The target was the flagellar protein FliT from Azonexaceae.

Target sequence: MTSNLSAGGSIELNRLVDTSRRLEHLLAIQAWDDIVELAPEIGQLCEMLNRIELSSRPELLQQADTFIVLEQKIRPLLQERLADLRHELSSQQNTSRLNNIYSP

Starting minibinder sequence: EEEEFEEKKEKLRKVLRSLLSSSGFEVDDEELEELAEKLAGGGGEELMEIIIELILKVMRRSIKFIKDSLRERRRRR

In silico complex, binder last:
């Protein structure tokens, strides 16, 4: 017997919204280890969202819009961190790569 | 210390497998093992870059899905 996904879509979308708010908070306090641990749940909930037929479920559209607004707030925080990491990694990789190549 | 490295590698393997699978990527076990080993031996910044990029990708994919669904609903009216 398969689960009834139609009834469960609201719960999963609410959980995605709540988990996204937690992600925004963790980004604000720079709790990077907690973000690593939260990441699989974000992925799982996003995958479940992608299975919901939203076109026939207008009652879920407010929650979906809330997720869009949250992603708009979260995206620049993630992009800023990604840019900082890539800048630091480019410097470290160049130094580390040279050391590996020229070490005895 | 060697056991600590193997525990770190195995934990990373599970996290990466879960997140990559949710992102729609197919990663064979050997590629995943190599990635986990590299990240377990690194300083942590490379792992963080990968995690941040994957979060961005999975959230953006869901945003596209929502917007496509809204276009489909409007068309039915």
């Amino acid at each position: 017997m398969t689960s009834n996904l139609s009834a469960g879509g609201s719960i999963e979308l609410n959980r995605l919204v709540d988990t996204s708010r937690r992600l925004e908070h963790l980004l604000a306090i720079q709790a990077w280890d907690d973000i690593v641990e939260l990441a699989p749940e974000i992925g799982q909930l996003c995958e479940m969202l992608n299975r919901i037929e939203l076109s026939s479920r207008p009652e879920l559209l407010q929650q979906a819009d809330t997720f869009i607004v949250l992603e708009q707030k979260i995206r620049p925080l993630l992009q800023e961190r990604l840019a900082d990491l890539r800048h630091e990694l480019s410097s470290q990789q160049n130094t580390s790569r040279l050391n590996n190549i020229y070490s005895p | 210390e060697e056991e600590e490295f193997e525990e770190k590698k195995e934990k990373l393997r599970k996290v990466l497998r879960s997140l990559l699978s949710s992102s729609g990527f197919e990663v064979d076990d050997e590629e995943l093992e190599e990635l986990a080993e590299k990240l377990a031996g690194g300083g942590g910044e490379e792992l963080m870059e990968i995690i941040i990029e994957l979060i961005l990708k999975v959230m953006r994919r869901s945003i596209k899905f929502i917007k496509d669904s809204l276009r489909e609903r409007r068309r039915r009216r």

All structures and effects on binding were predicted by computation rather than measured.

Step 1 introduced E46K into the binder, and predicted binding stayed about the same. Glu46 had only grazed the target's Leu89, whereas lysine rested against it. The closer contact brought no evident advantage, and the starting design remained the template, the design on which further mutations were made.

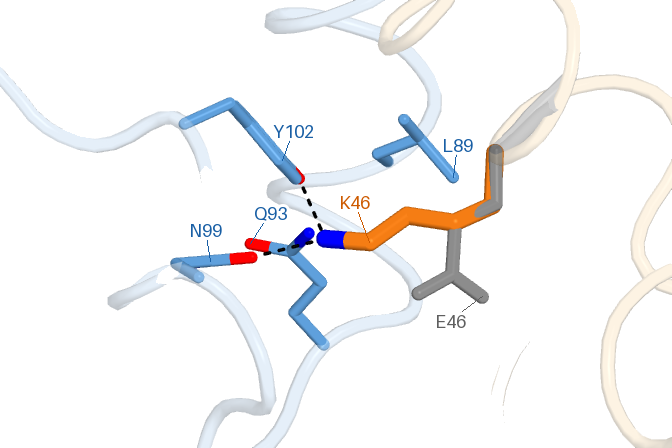
E46K beside the target's Leu89, Gln93, Asn99 and Tyr102, with the old side chain gray, the new one orange and target residues blue. Dashes in these pictures mark polar contacts in a single prediction; only those that persist from model to model count as bonds in the text.

Following I66N and E72K in step 2, predicted binding was greatly reduced. Ile66 had nestled among the target's Leu49, Leu54, Ala64, Phe67 and Ile68, while Glu72 had touched the target's Ser55. The variant could not be placed reliably, so its contacts were unknown. Polar asparagine probably suited that hydrophobic patch poorly, although the charge reversal may have contributed.

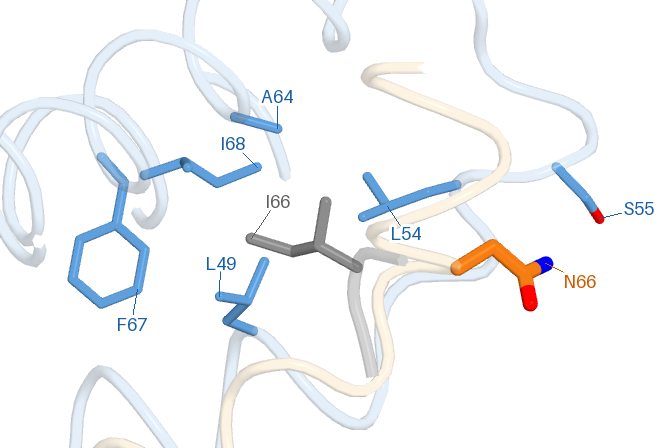
I66N laid onto the template's pose, among the target's Leu49, Leu54, Ala64, Phe67 and Ile68.

After S22E and L56F in step 3, the complex was predicted to be far less stable. In helix 1, Ser22 had touched the target's Gly43, but glutamate lay against the target's Glu47, bringing like charges together. Phe56, in helix 3, kept leucine's contacts with the target's Arg75, Leu78 and Gln79. Repulsion seemed the likelier cause, though neither mutation was tested alone.

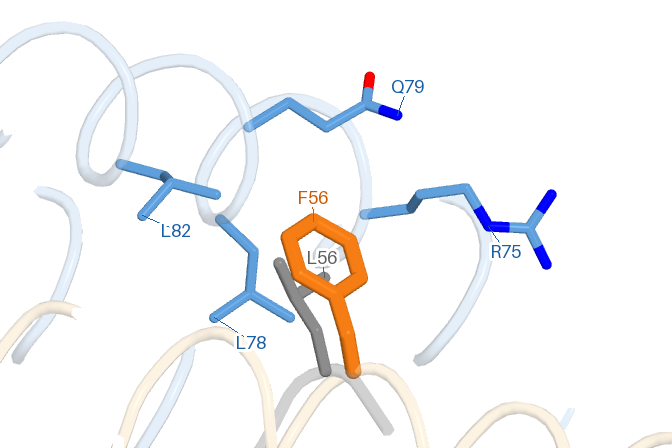
L56F beside the target's Arg75, Leu78, Gln79 and Leu82.

With D28T in place in step 4, the binder appeared to match the template in predicted binding. Neither aspartate nor threonine made a lasting contact with the target from this loop, which probably explained why the charge mattered little.

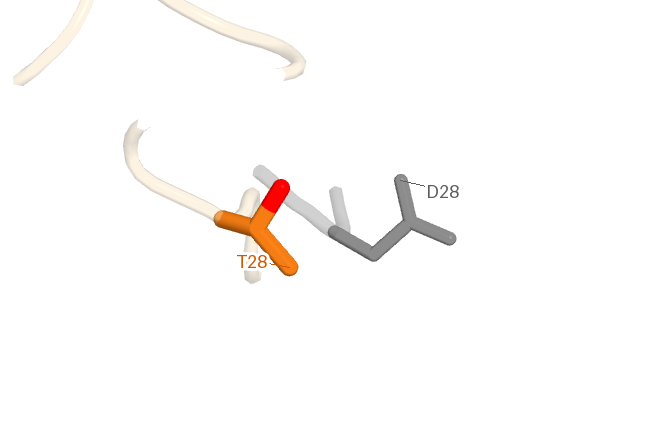
D28T, with no target residue near enough to be drawn.

When V58A was modeled in step 5, the stability of the complex was essentially unaffected. Alanine reached the target's Cys46 from helix 3 just as valine had, suggesting that this contact did not require a branched side chain.

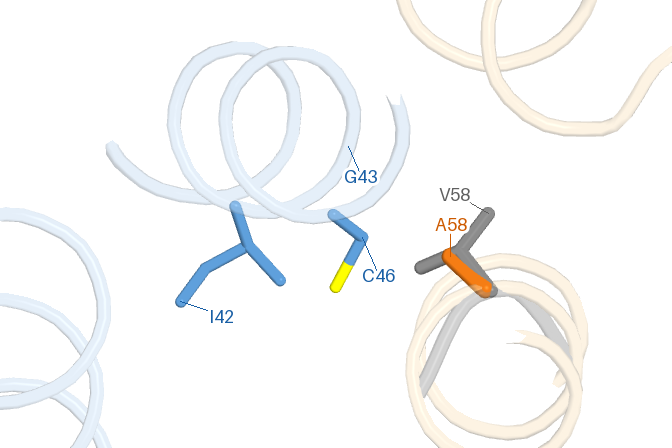
V58A beside the target's Ile42, Gly43 and Cys46.

Step 6 combined E49I with V58A, and expected binding stayed about the same. Glu49 had formed a salt bridge with the target's Arg86 and lain along its Leu82, Leu85 and Leu89. Isoleucine gave up the bridge and Leu89 but still touched Leu82, Leu85 and Arg86. Since V58A alone had been neutral, the bridge seemed either dispensable or offset by hydrophobic packing.

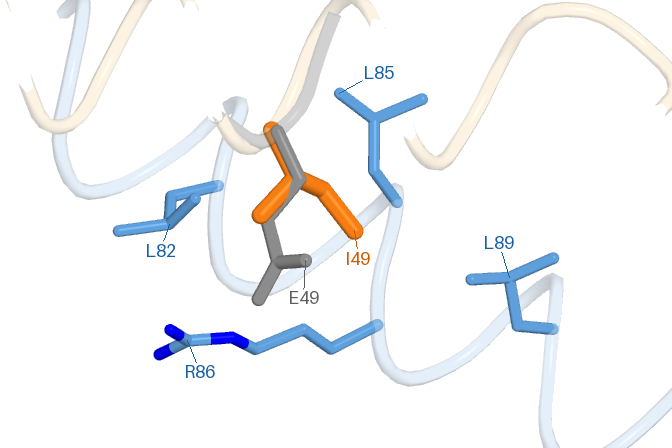
E49I beside the target's Leu82, Leu85, Arg86 and Leu89.

Following V58F in step 7, computed binding was largely unaltered. Phenylalanine kept valine's contact with the target's Cys46 and extended to its Gly43. Position 58 thus accepted both smaller and larger nonpolar side chains without rewarding either.

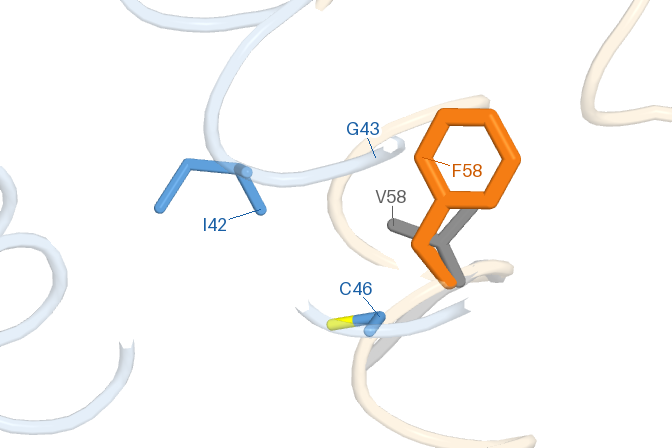
V58F beside the target's Ile42, Gly43 and Cys46.

After E46M and R60K in step 8, the modeled complex was about equally stable. Met46, like glutamate, only brushed the target's Leu89. Arg60 had pressed against the target's similarly charged Arg75, whereas lysine made no lasting contact with the target, though it retained the positive charge.

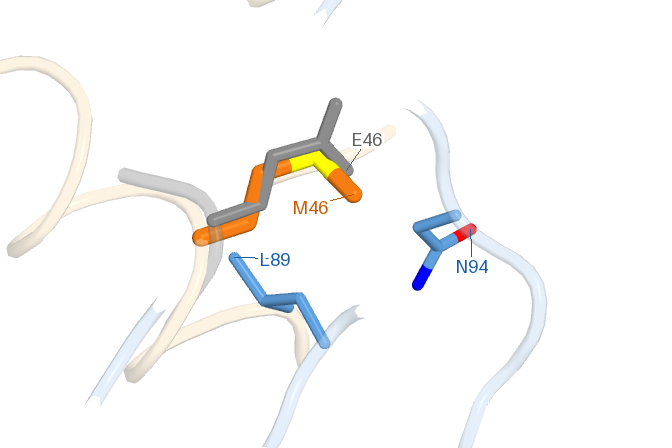
E46M near the target's Leu89 and Asn94.

With S22K in place in step 9, the binder was predicted to roughly match the template. The side chain's contact shifted from the target's Gly43 to its Gln44. A long, charged residue was therefore acceptable here, but lysine formed no salt bridge with the target's nearby Glu47.

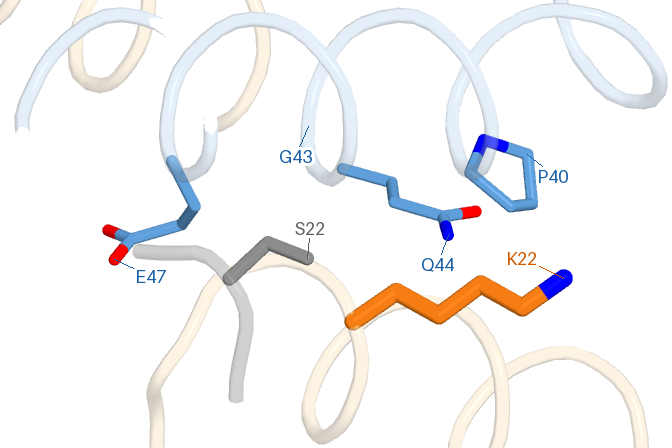
S22K near the target's Pro40, Gly43, Gln44 and Glu47.

When E45G and E53A were modeled in step 10, the complex's stability hardly changed. Glu45 had rested on the target's Leu85 and Leu89, close to its acidic Glu88; glycine removed that like-charge pairing but scarcely reached the leucines. Ala53 exchanged glutamate's salt bridge to the target's Arg86 for contact with its Leu82. These gains and losses may have cancelled, or each may have been small.

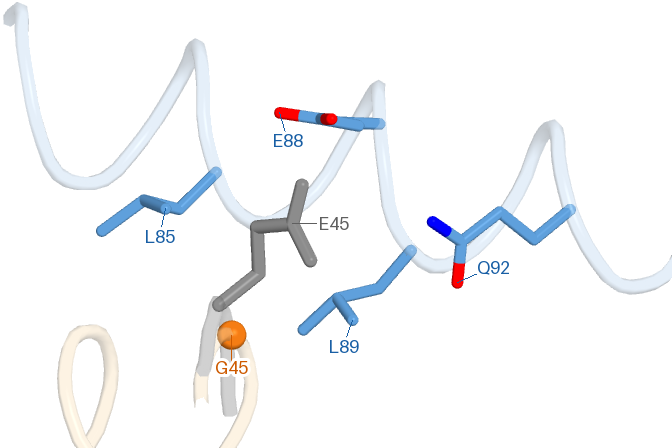
E45G near the target's Leu85, Glu88, Leu89 and Gln92.

Step 11 introduced S18D, and predicted binding remained much the same. Aspartate sat against the target's Pro40 as serine had, so this spot on helix 1 apparently tolerated a negative charge.

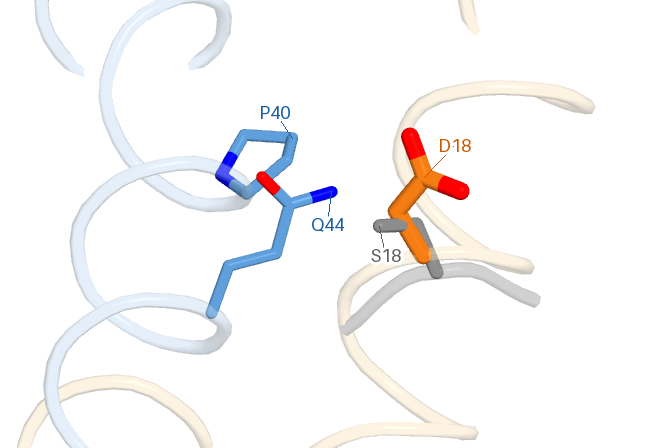
S18D beside the target's Pro40 and Gln44.

Following L56K in step 12, computed binding was sharply reduced. Leucine had fitted against the target's Arg75, Leu78 and Gln79, and no dependable arrangement emerged for the variant. Lysine probably sacrificed hydrophobic packing while placing a positive charge beside Arg75.

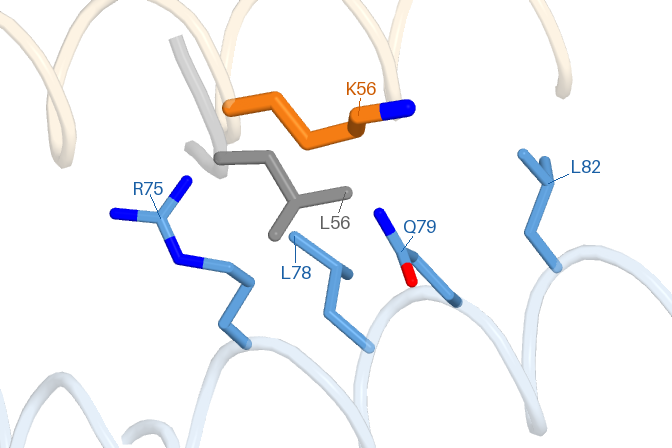
L56K with the target's Arg75, Leu78, Gln79 and Leu82.

After S22P and L56Y in step 13, the complex was predicted to be about as stable as before. Pro22 kept serine's contact with the target's Gly43 and also touched its Glu47, while Tyr56 preserved leucine's contacts with the target's Arg75, Leu78 and Gln79. Tolerance of an aromatic ring here strengthened, without proving, the inference that S22E had caused the loss in step 3.

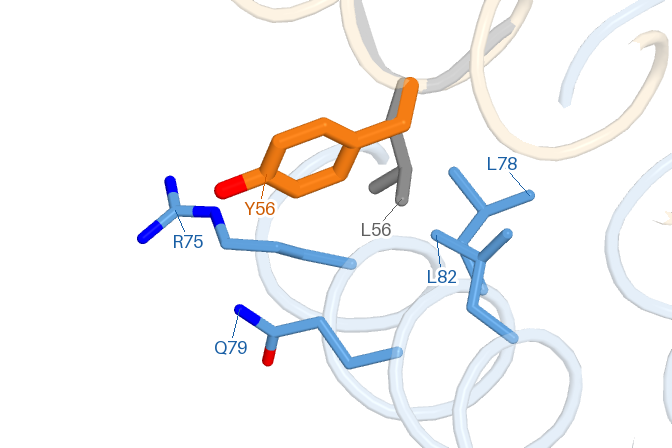
L56Y beside the target's Arg75, Leu78, Gln79 and Leu82.

With S62R in place in step 14, the binder fell far below the template in predicted binding. Ser62 had sat against the target's Cys46 and Phe67, hydrogen bonding to the Cys46 backbone and to the target's Asn50. The variant had no trustworthy placement. Arginine was probably too large for this site and unable to reproduce serine's short-range bonds.

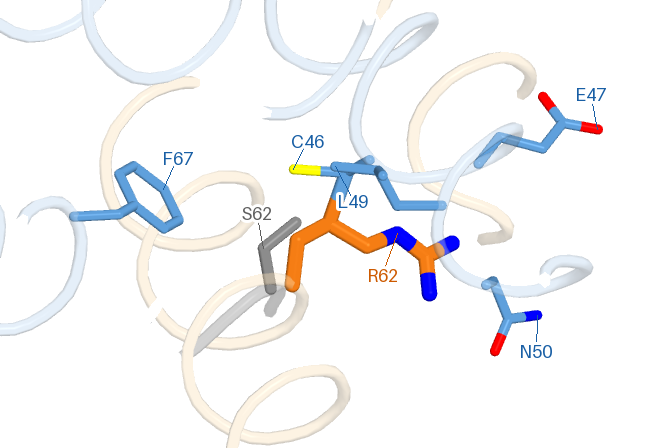
S62R with the target's Cys46, Glu47, Leu49, Asn50 and Phe67.

When R60G was modeled in step 15, still on the starting design, the complex was stabilized. Arginine had crowded the target's Arg75, whereas uncharged glycine hardly touched it. Relief of repulsion was the likely reason, consistent with the lack of gain in step 8, where lysine had withdrawn from contact but kept the charge. The R60G variant became the template.

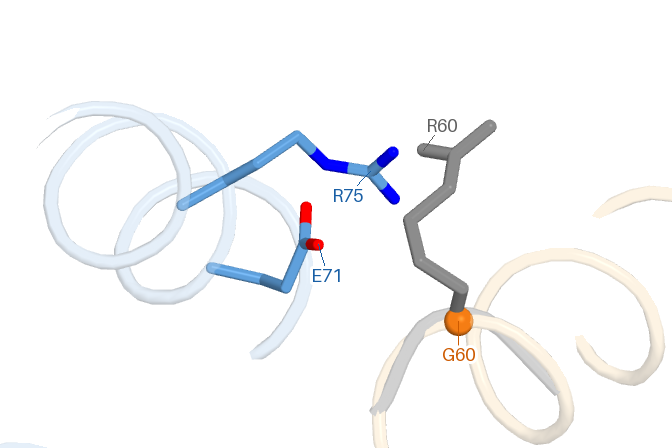
R60G near the target's Glu71 and Arg75.

Step 16 introduced I55Q and I63T into this template, and predicted binding weakened. Ile55 had contacted the target's Ala39 and Leu78; glutamine kept Ala39 but exchanged Leu78 for Ile42. Ile63 had lain against the target's Phe67, Ile68 and Glu71; threonine kept Ile68 and hydrogen bonded to Glu71 but lost Phe67. The binder's Lys11 also lost its salt bridge to the target's Glu37. The new hydrogen bond apparently could not repay the lost hydrophobic packing, though the cost could not be assigned to either mutation.

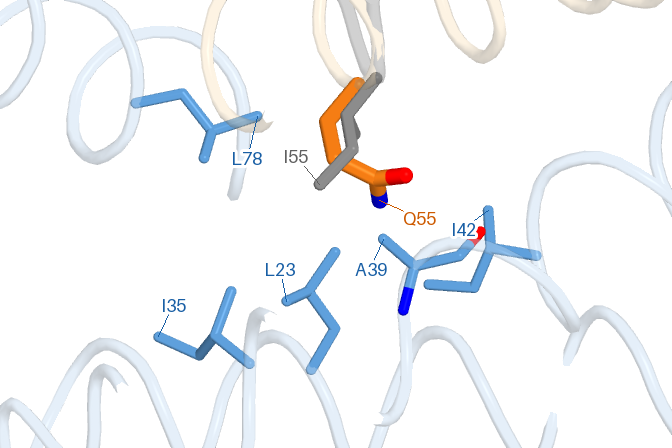
I55Q among the target's Leu23, Ile35, Ala39, Ile42 and Leu78.

Following M59L and F65T in step 17, expected binding was reduced. Met59 had reached the target's Ile42, Phe67, Glu71 and Ile74, but the shorter, branched leucine retained only Phe67 and Glu71. Phe65 had covered the target's Leu49, Asn50, Ile52 and Leu54, whereas threonine met only Asn50, with a hydrogen bond. Both mutations removed hydrophobic contacts, so either or both could have been responsible.

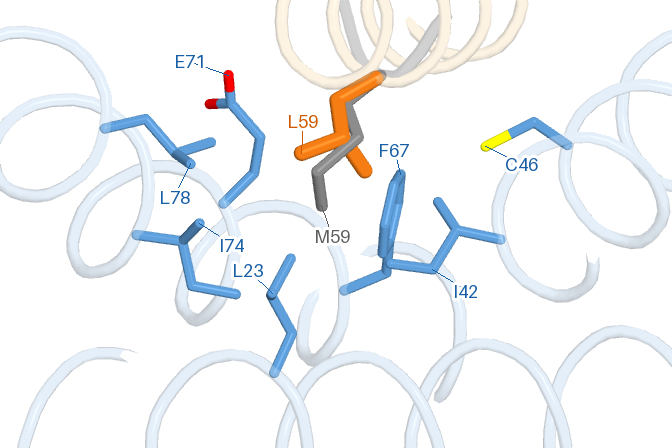
M59L among the target's Leu23, Ile42, Phe67, Glu71 and Ile74.

After M48L and S69Q in step 18, the modeled complex was more stable. Leu48 touched the target's Trp32 and Leu85, as methionine had. Gln69 kept serine's contact with the target's Leu54 and added hydrogen bonds to the backbone of its Leu54 and Ser55, while the binder's Phe65 lost contact with Leu54. Glutamine's longer reach offered a plausible explanation, but a better fit of leucine could not be excluded. Both mutations were kept.

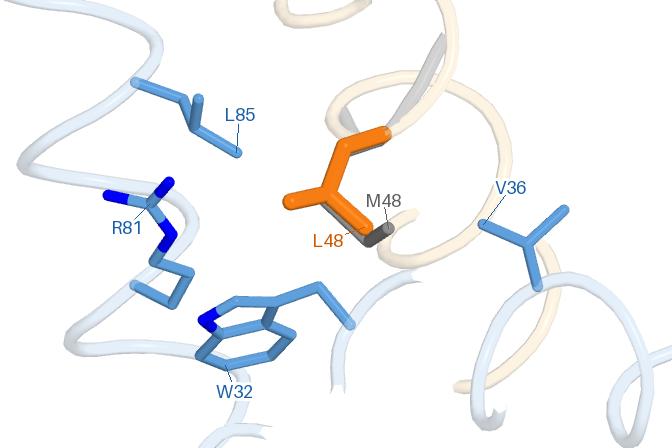
M48L beside the target's Trp32, Val36, Arg81 and Leu85.

The best design overall carried M48L, R60G and S69Q: EEEEFEEKKEKLRKVLRSLLSSSGFEVDDEELEELAEKLAGGGGEELLEIIIELILKVMGRSIKFIKDQLRERRRRR

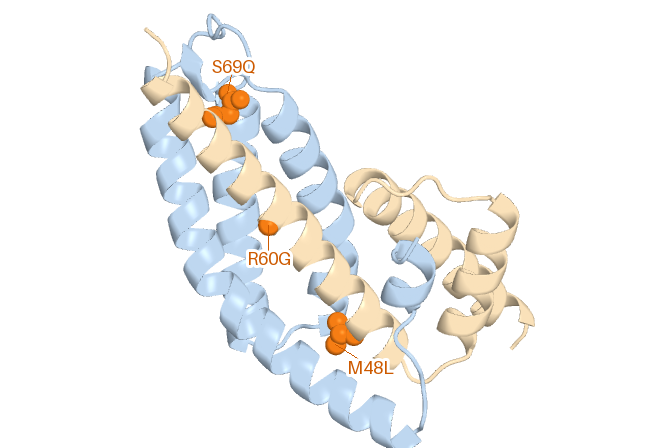
The whole final complex, with the target pale blue, the binder pale orange and the side chains changed from the start as orange spheres.

Against FliT, the predictions favored a binder whose helix 3 presented a long hydrophobic face, supported by helix 1 near the target's Pro40. On the binder, that face included Leu48, Ile52, Ile55, Leu56, Met59, Ile63, Phe65 and Ile66. Variants with small or strongly polar replacements at 55, 56, 63, 65 or 66, or with leucine at 59, fared worse, although most of this evidence came from paired mutations. Binder positions 18, 28, 46 and 58 were forgiving, and either salt bridge to the target's Arg86 could be given up in the combinations tried.

Alongside the hydrophobic face, the predictions favored a small hydrogen-bonding serine at binder position 62, uncharged glycine at 60 and, together with Leu48, a glutamine at 69 long enough to reach the target's backbone. They argued against bulk at 62, against positive charge at 56 or 60 beside the target's Arg75 and, more tentatively, against negative charge at 22 beside the target's Glu47.